Changing a nanobody against an MmcQ/YjbR family protein

A phenylalanine on a loop of the target, next to a proline, is the landmark of this site, and side chains from several parts of the starting nanobody gather around its ring. The target is an MmcQ/YjbR family DNA-binding protein from Porphyromonadaceae, possibly a single domain of it. All structures and binding effects described here are computed predictions, and none comes from an experiment.

The target sequence is: MDLETLRSYSLSLPHATEEMPFGEDILVCKVAGKIFIVIWLGEGEPSISLKCDPDYAEELRDRYEGIQPGYHLNKRHWNSVYVDQLPDPLVTKLIRHSWNRVIAGLSRRRRMELQLEPLPE

The starting nanobody, a VHH of 119 residues, is: QVQLVESGGGLVQAGGSLRLSCTASGRNFSSDIDAWFRQAPGKEREFLATVRWDDGKTYYMDSVKGRFTISRDKGKNTVYLQMDSLKPEDTAVYYCTAADLSVSGEIYWGQGTQVTVSS

Co-folded model of the target and the binder:
Amino acid sequence: MDLETLRSYSLSLPHATEEMPFGEDILVCKVAGKIFIVIWLGEGEPSISLKCDPDYAEELRDRYEGIQPGYHLNKRHWNSVYVDQLPDPLVTKLIRHSWNRVIAGLSRRRRMELQLEPLPE
Amino acid sequence: QVQLVESGGGLVQAGGSLRLSCTASGRNFSSDIDAWFRQAPGKEREFLATVRWDDGKTYYMDSVKGRFTISRDKGKNTVYLQMDSLKPEDTAVYYCTAADLSVSGEIYWGQGTQVTVSS
């Protein structure tokens, strides 16, 4: 999956916005002010960071070489995903999962204000 | 509550060097992405440099590439900007930013430190 397709798909999710708070080589997409995907746009192997249920994250890391833990030992909730090592349908599923995990962490008031409902994974 | 605090700014002559520090206050904070910005009087905030720590990928704006280096001390939860060959046009307030992609996924900004380069 190429970088433009990753960007376009991420922005198609409800209330998704983008910004570049870390320069032109890092794209951040948010929902309700919270990051749900970080896309590395620079040269090298394409990678993204996605939020994930901790048990599911461990299962994914065990099953796929292209899914690795984040940099710190205590970051159970985020995976580094090397998108060219994975089927595109899995990548889009994991993006939806990340969006769902982020909205699940919002207050009930915030979810109601934005009318946010979980996406099918 | 996490706060980023910049330090190491000051007055330096053209051609000189400074090392800026950005220290995060807060227990369990550990940045995944760090960046430096600056803002000169009457100008918009300008991106300078970034690093993603999980793979060490960096990016520098052309205006500072080769003169500025981003680094960190993991044990001190501190990110540095080494600034060499300083020019008067580098005069600005310098800001750090960081993202901790743990549970919150939030982006933090420091309050800034002044760097003044005299000719």

Residues are numbered sequentially along each chain, without an antibody numbering scheme. The landmark is target F22, which lies against binder I33, A35, F47, T50, A99 and I107. The binder's CDR2 reaches target W40 and Y71, while its CDR3 lies along the strand residues K34, I35, V38 and W78. Each step is made on the current lead and compared with it, beginning with the starting design.

The first step combines A35P in CDR1 with S102T in CDR3, and predicted affinity decreases. Binder A35 rests on target F22 in the current lead, and binder S102 only grazes target W78. The variant has no reliable pose, so its contacts cannot be read. Proline removes a backbone NH and restricts the chain, which may disturb the surface that receives F22, but the threonine could also be responsible. Neither change is kept.

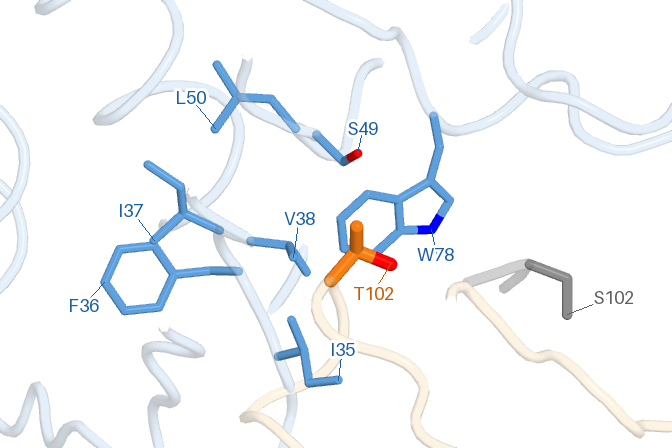
S102T, with the variant laid onto the earlier pose near target I35, V38 and W78, showing the old side chain in gray, the new one in orange and target residues in blue. Here and below, any dashes link polar atoms that lie close in one sampled model; the discussion ignores those that don't recur across predictions.

The next step is L101T in CDR3, which lowers predicted affinity. The binder's leucine packs against target I35, V38 and W78, and its backbone hydrogen-bonds to W78. With threonine, the complex cannot be placed with confidence. A shorter side chain carrying a hydroxyl is probably a poor match for this nonpolar patch. The leucine stays.

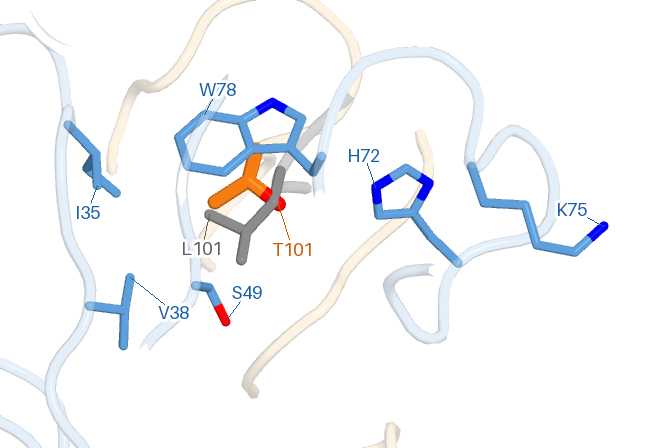
L101T beside target I35, V38 and W78.

With D32V in CDR1 and E106L in CDR3, predicted affinity is essentially unchanged. Binder D32 hardly reaches target Y71 and H72, whereas valine packs on both. Binder E106 forms a salt bridge with target K34, and leucine replaces it with simple packing against the lysine. Elsewhere, new hydrogen bonds form to target P21, N74 and K34, and binder T50 leaves target F22. Gains and losses may cancel, and the current lead remains.

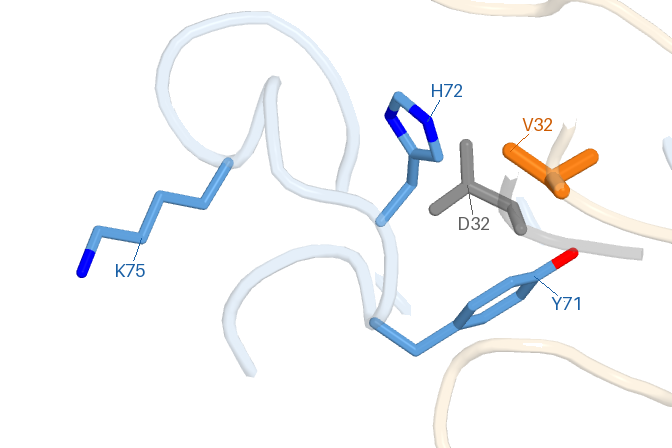
D32V beside target Y71, H72 and K75.

Pairing D32L with L101R brings a large decrease in predicted affinity. No dependable pose emerges to compare with the light touch of binder D32 or the packing of binder L101. Arginine would bring a charge to target I35, V38 and W78, which is a likely cause given the threonine result, although the leucine at binder position 32 is not tested alone. Both are discarded.

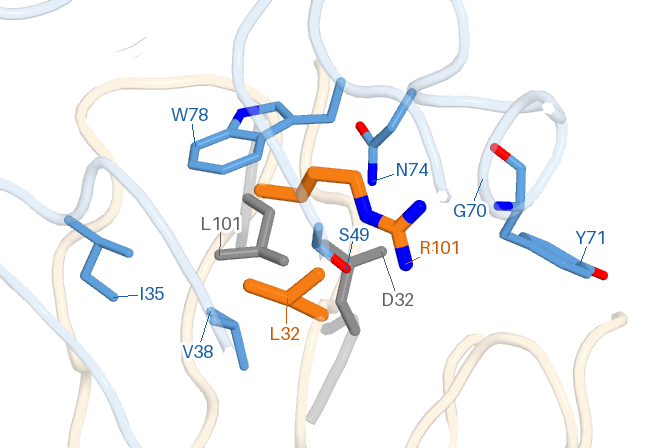
L101R and D32L, with target I35, V38, Y71 and W78.

The following step makes D55T in CDR2 and L101Y, and predicted affinity holds about level. Binder position 55 has no persistent contact with either side chain. The tyrosine retains the packing on target I35, V38 and W78 and extends to W40 and S49, but the backbone hydrogen bond to W78 disappears. The patch evidently has room for an aromatic ring, though the wider contact brings no net gain here. The current lead is retained.

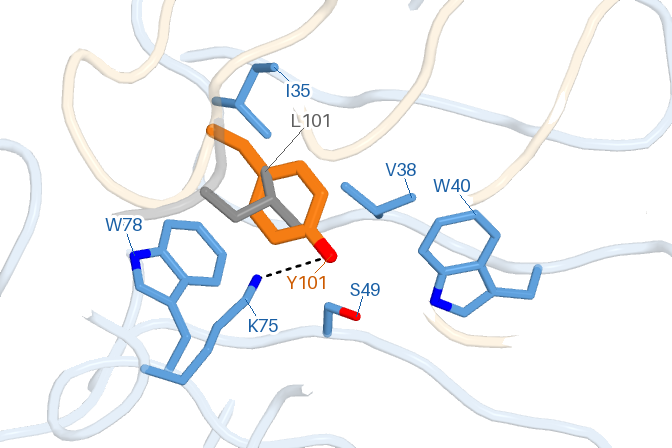
L101Y among target I35, V38, W40, S49 and W78.

L101P and G105D, both in CDR3, together decrease predicted affinity sharply. In the current lead both binder positions use their main chain, L101 bonding to target W78 and G105 to the backbone of target I35. The variant yields no trustworthy pose. Proline could distort the loop and aspartate could put a charge where it is poorly accommodated, but this step cannot separate the two. Neither goes forward.

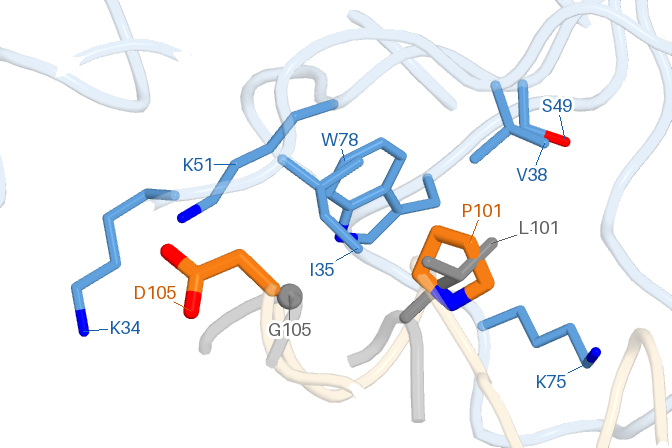
G105D and L101P, with target K34, I35, K51 and W78.

L101I on its own leaves predicted affinity much where it was. Isoleucine covers the same target residues as leucine, I35, V38 and W78, without the backbone hydrogen bond. Binder S104 gains a backbone bond to target K34 and binder I107 reaches target E19, while binder T50 loses F22. Nonpolar character seems to matter more at position 101 than the exact branching. The current lead stands.

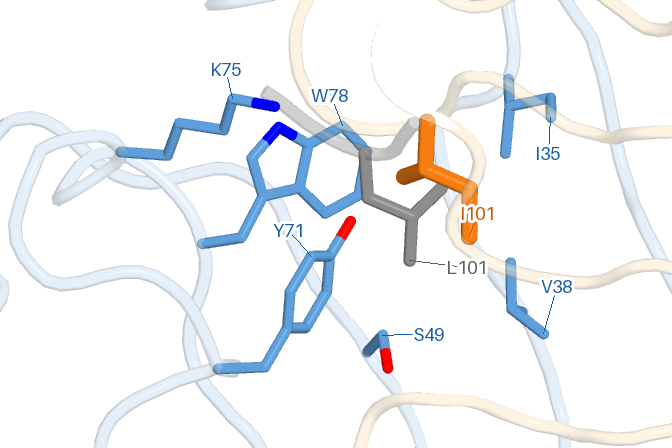
L101I against target I35, V38 and W78.

Next comes R52F in CDR2, and predicted affinity increases greatly. The binder's arginine lies on target W40 and hydrogen-bonds to target S47. Phenylalanine gives up that bond and packs on target I26, W40 and H72. A rigid, uncharged ring plausibly suits these aliphatic and aromatic neighbours better than a flexible cation that is costly to strip of water.

The pose also shifts. Binder D54 trades packing on target Y71 for a hydrogen bond to H72, binder L101 reaches target L73, and binder S104 bonds through its backbone to target K34. Binder I33 loses target I26, and binder T50 no longer packs on F22. The gain belongs to this single change, though some of it may come through the new seating. The R52F variant becomes the current lead.

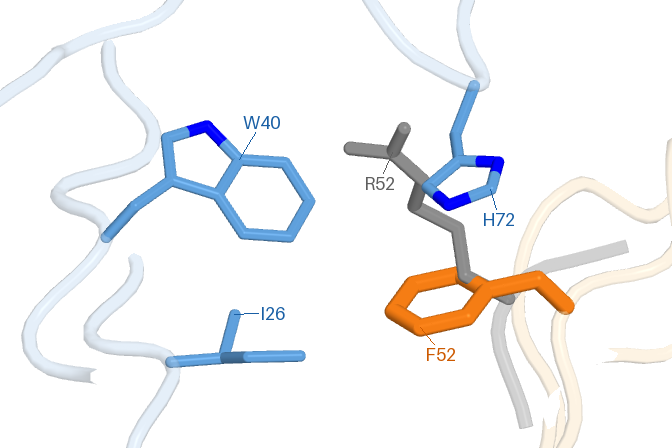
R52F with target I26, W40 and H72, the old binder laid onto the new pose.

When A98M and I107R are made in CDR3, predicted affinity falls steeply. Binder A98 just brushes target F22, and methionine finds no stable contact. Binder I107 now packs on target P21, V28, K30 and I35. Arginine keeps only P21 of these, adding a hydrogen bond to its backbone and a salt bridge to target E19. Meanwhile binder L101 loses its packing on target W78, binder G105 its backbone bond to target I35, and binder W109 its bond to E19. The new charge pair apparently cannot pay for a loosened CDR3, though methionine may share the blame. Both are dropped.

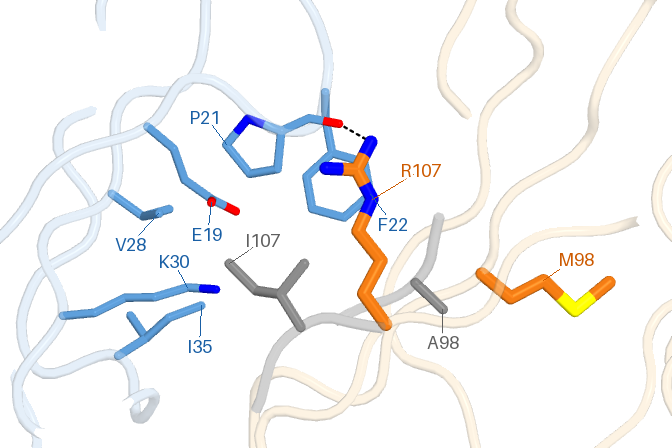
I107R and A98M, with target E19, P21, F22, V28 and I35.

The single change T97Y in CDR3 produces a large drop in predicted affinity. The binder's threonine packs on both target P21 and F22, whereas tyrosine touches only F22, and the pose moves. Binder T50 loses its hydrogen bond to the F22 backbone, binder A99 comes off F22, and binder G105 parts from the backbone of target I35. New contacts, including a salt bridge from binder D54 to target K75, do not compensate. The ring is probably too bulky to sit beside this target loop, so threonine is kept.

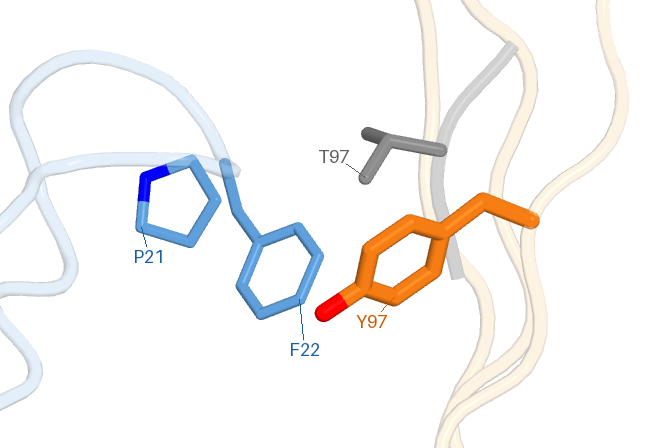
T97Y beside target P21 and F22.

Predicted affinity responds to A99V and S102L, both in CDR3, with a decrease. Valine packs on target F22 as alanine does, and leucine turns a faint touch on target N74 into packing. The only loss is between binder I107 and target V28, so the contacts explain little. Crowding near F22 is one possibility. The current lead is unchanged.

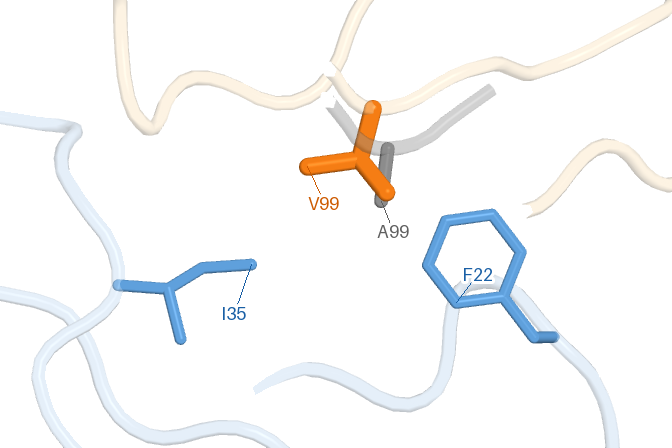
A99V beside target F22 and I35.

L101V makes no appreciable difference to predicted affinity. Valine preserves the leucine's packing on target I35, L73 and W78, though not its backbone bond to W78. Binder S102 engages target N74 and binder D32 reaches target L73, while binder I107 loses target V28. Valine is close to threonine in shape, which suggests that polarity was threonine's problem, although the two were tried on different leads. The change is not adopted.

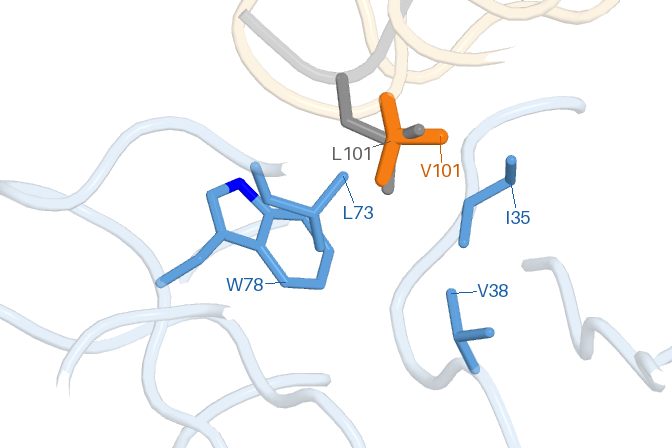
L101V among target I35, V38, L73 and W78.

A step combining L101F with G105I increases predicted affinity. Phenylalanine keeps target I35, L73 and W78, adds V38, and preserves the backbone bond to W78. Isoleucine maintains the main-chain bond to target I35 and supplies a side chain that packs on target K34, presumably along the lysine's hydrocarbon stem. Binder S102 also gains a hydrogen bond to target N74, and binder E106 packs on K34. Both changes add nonpolar contact, and neither can be credited alone. They pass together into the current lead.

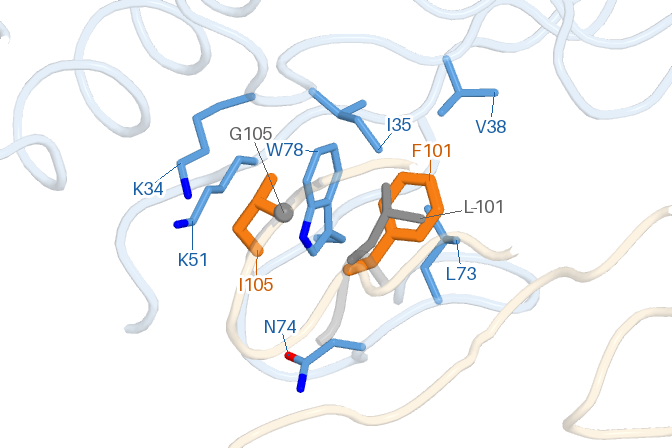
L101F and G105I, with target K34, I35, V38, L73 and W78.

With A99L and F101H, predicted affinity decreases markedly. Leucine touches target I35 as well as F22, which the binder's alanine already contacts. Histidine abandons all of the phenylalanine's packing and its backbone bond, and lies against target N74 instead. Binder S102 and S104 lose their hydrogen bonds to target N74 and K34, though binder V103 picks up target K51 and H77. The polar ring may be unsuited to the patch, or the larger residue at 99 may push it out. Neither change survives.

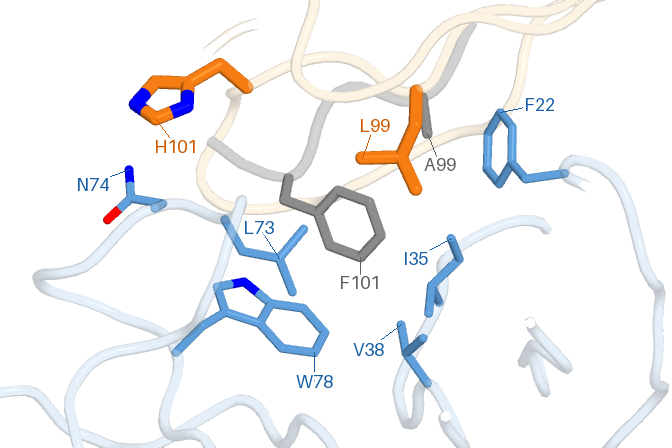
F101H and A99L, with target F22, I35, L73, N74 and W78.

I33F in CDR1 and I105L together leave predicted affinity about the same. Binder I33 packs on target F22, and phenylalanine extends this to W40, H72 and L73. Leucine at 105 keeps the contacts with target K34 and I35 and adds target K51 and V102, while binder S102 loses its hydrogen bond to target N74. Touching more of the target does not by itself improve the prediction, and the current lead stays.

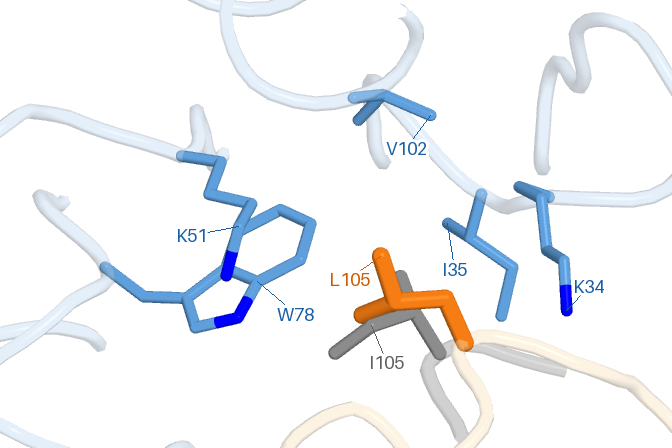
I105L among target K34, I35, K51 and V102.

D34S in CDR1 with I107V raises predicted affinity. Binder position 34 only skims target F22, as aspartate or as serine. Valine keeps the isoleucine's packing on target P21 and I35 but lets go of E19 and V28. Elsewhere, binder I33 gains target L73 and binder T97 gains F22. Removing a charge near F22 or trimming position 107 might let the surfaces settle closer, but the contacts do not establish a cause. Both changes are carried forward.

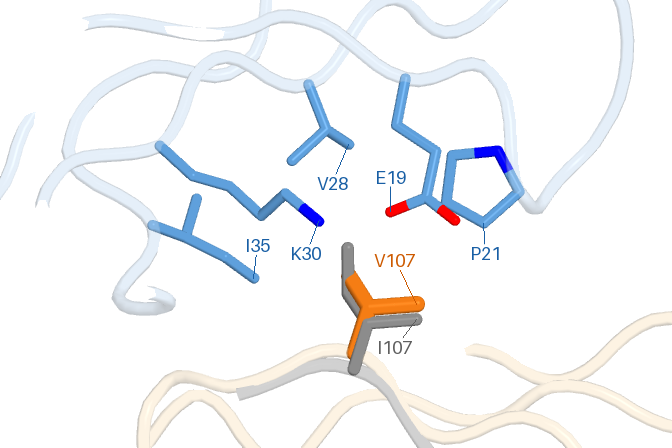
I107V with target E19, P21, V28 and I35.

This lead is the best design overall. It carries D34S, R52F, L101F, G105I and I107V, its modelled interface is confident, and its predicted affinity is far above that of the start.

Its sequence is: QVQLVESGGGLVQAGGSLRLSCTASGRNFSSDISAWFRQAPGKEREFLATVFWDDGKTYYMDSVKGRFTISRDKGKNTVYLQMDSLKPEDTAVYYCTAADFSVSIEVYWGQGTQVTVSS

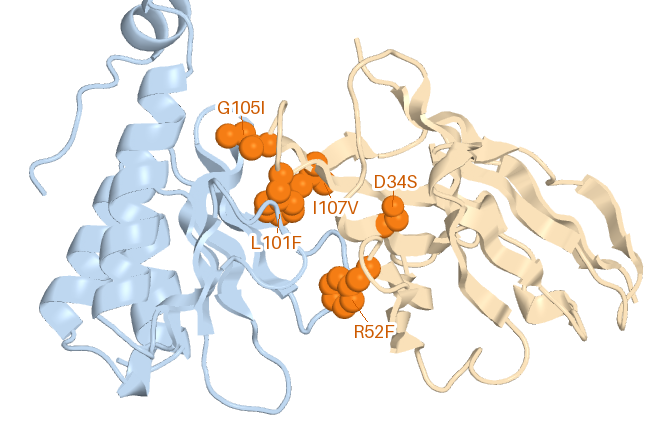
The whole final complex, with the target in pale blue, the binder in pale orange and the side chains that differ from the start as orange spheres.

The predictions favor a binder that cradles target P21 and F22 and covers the neighbouring nonpolar patches. Binder I33, A35, F37, F47, T97, A99, V107 and W109 form the cradle, and T50 and T97 hydrogen-bond to the loop's backbone. Threonine at 97 and alanine at 99 are preferred to the larger residues tried, although those at 99 never came alone. Valine or isoleucine suits 107.

The clearest preference is for phenylalanine over arginine at binder 52, facing target I26, W40 and H72. Binder 101 needs a largely nonpolar side chain for target I35, V38, L73 and W78. Several sizes are tolerated there, and the best design pairs phenylalanine with isoleucine at 105, which lies on target K34 and keeps its backbone bond to I35. Polar contacts complete the interface, from binder D54, S102, S104, E106 and W109 to target H72, N74, K34 and E19.

The predictions disfavor threonine at binder 101 and tyrosine at 97. With less certainty, because these came in pairs, they also argue against arginine, histidine or proline at 101, proline at 35, aspartate at 105 and arginine at 107. Extra contacts appear to be worth little when they unseat CDR3 from target I35 and W78.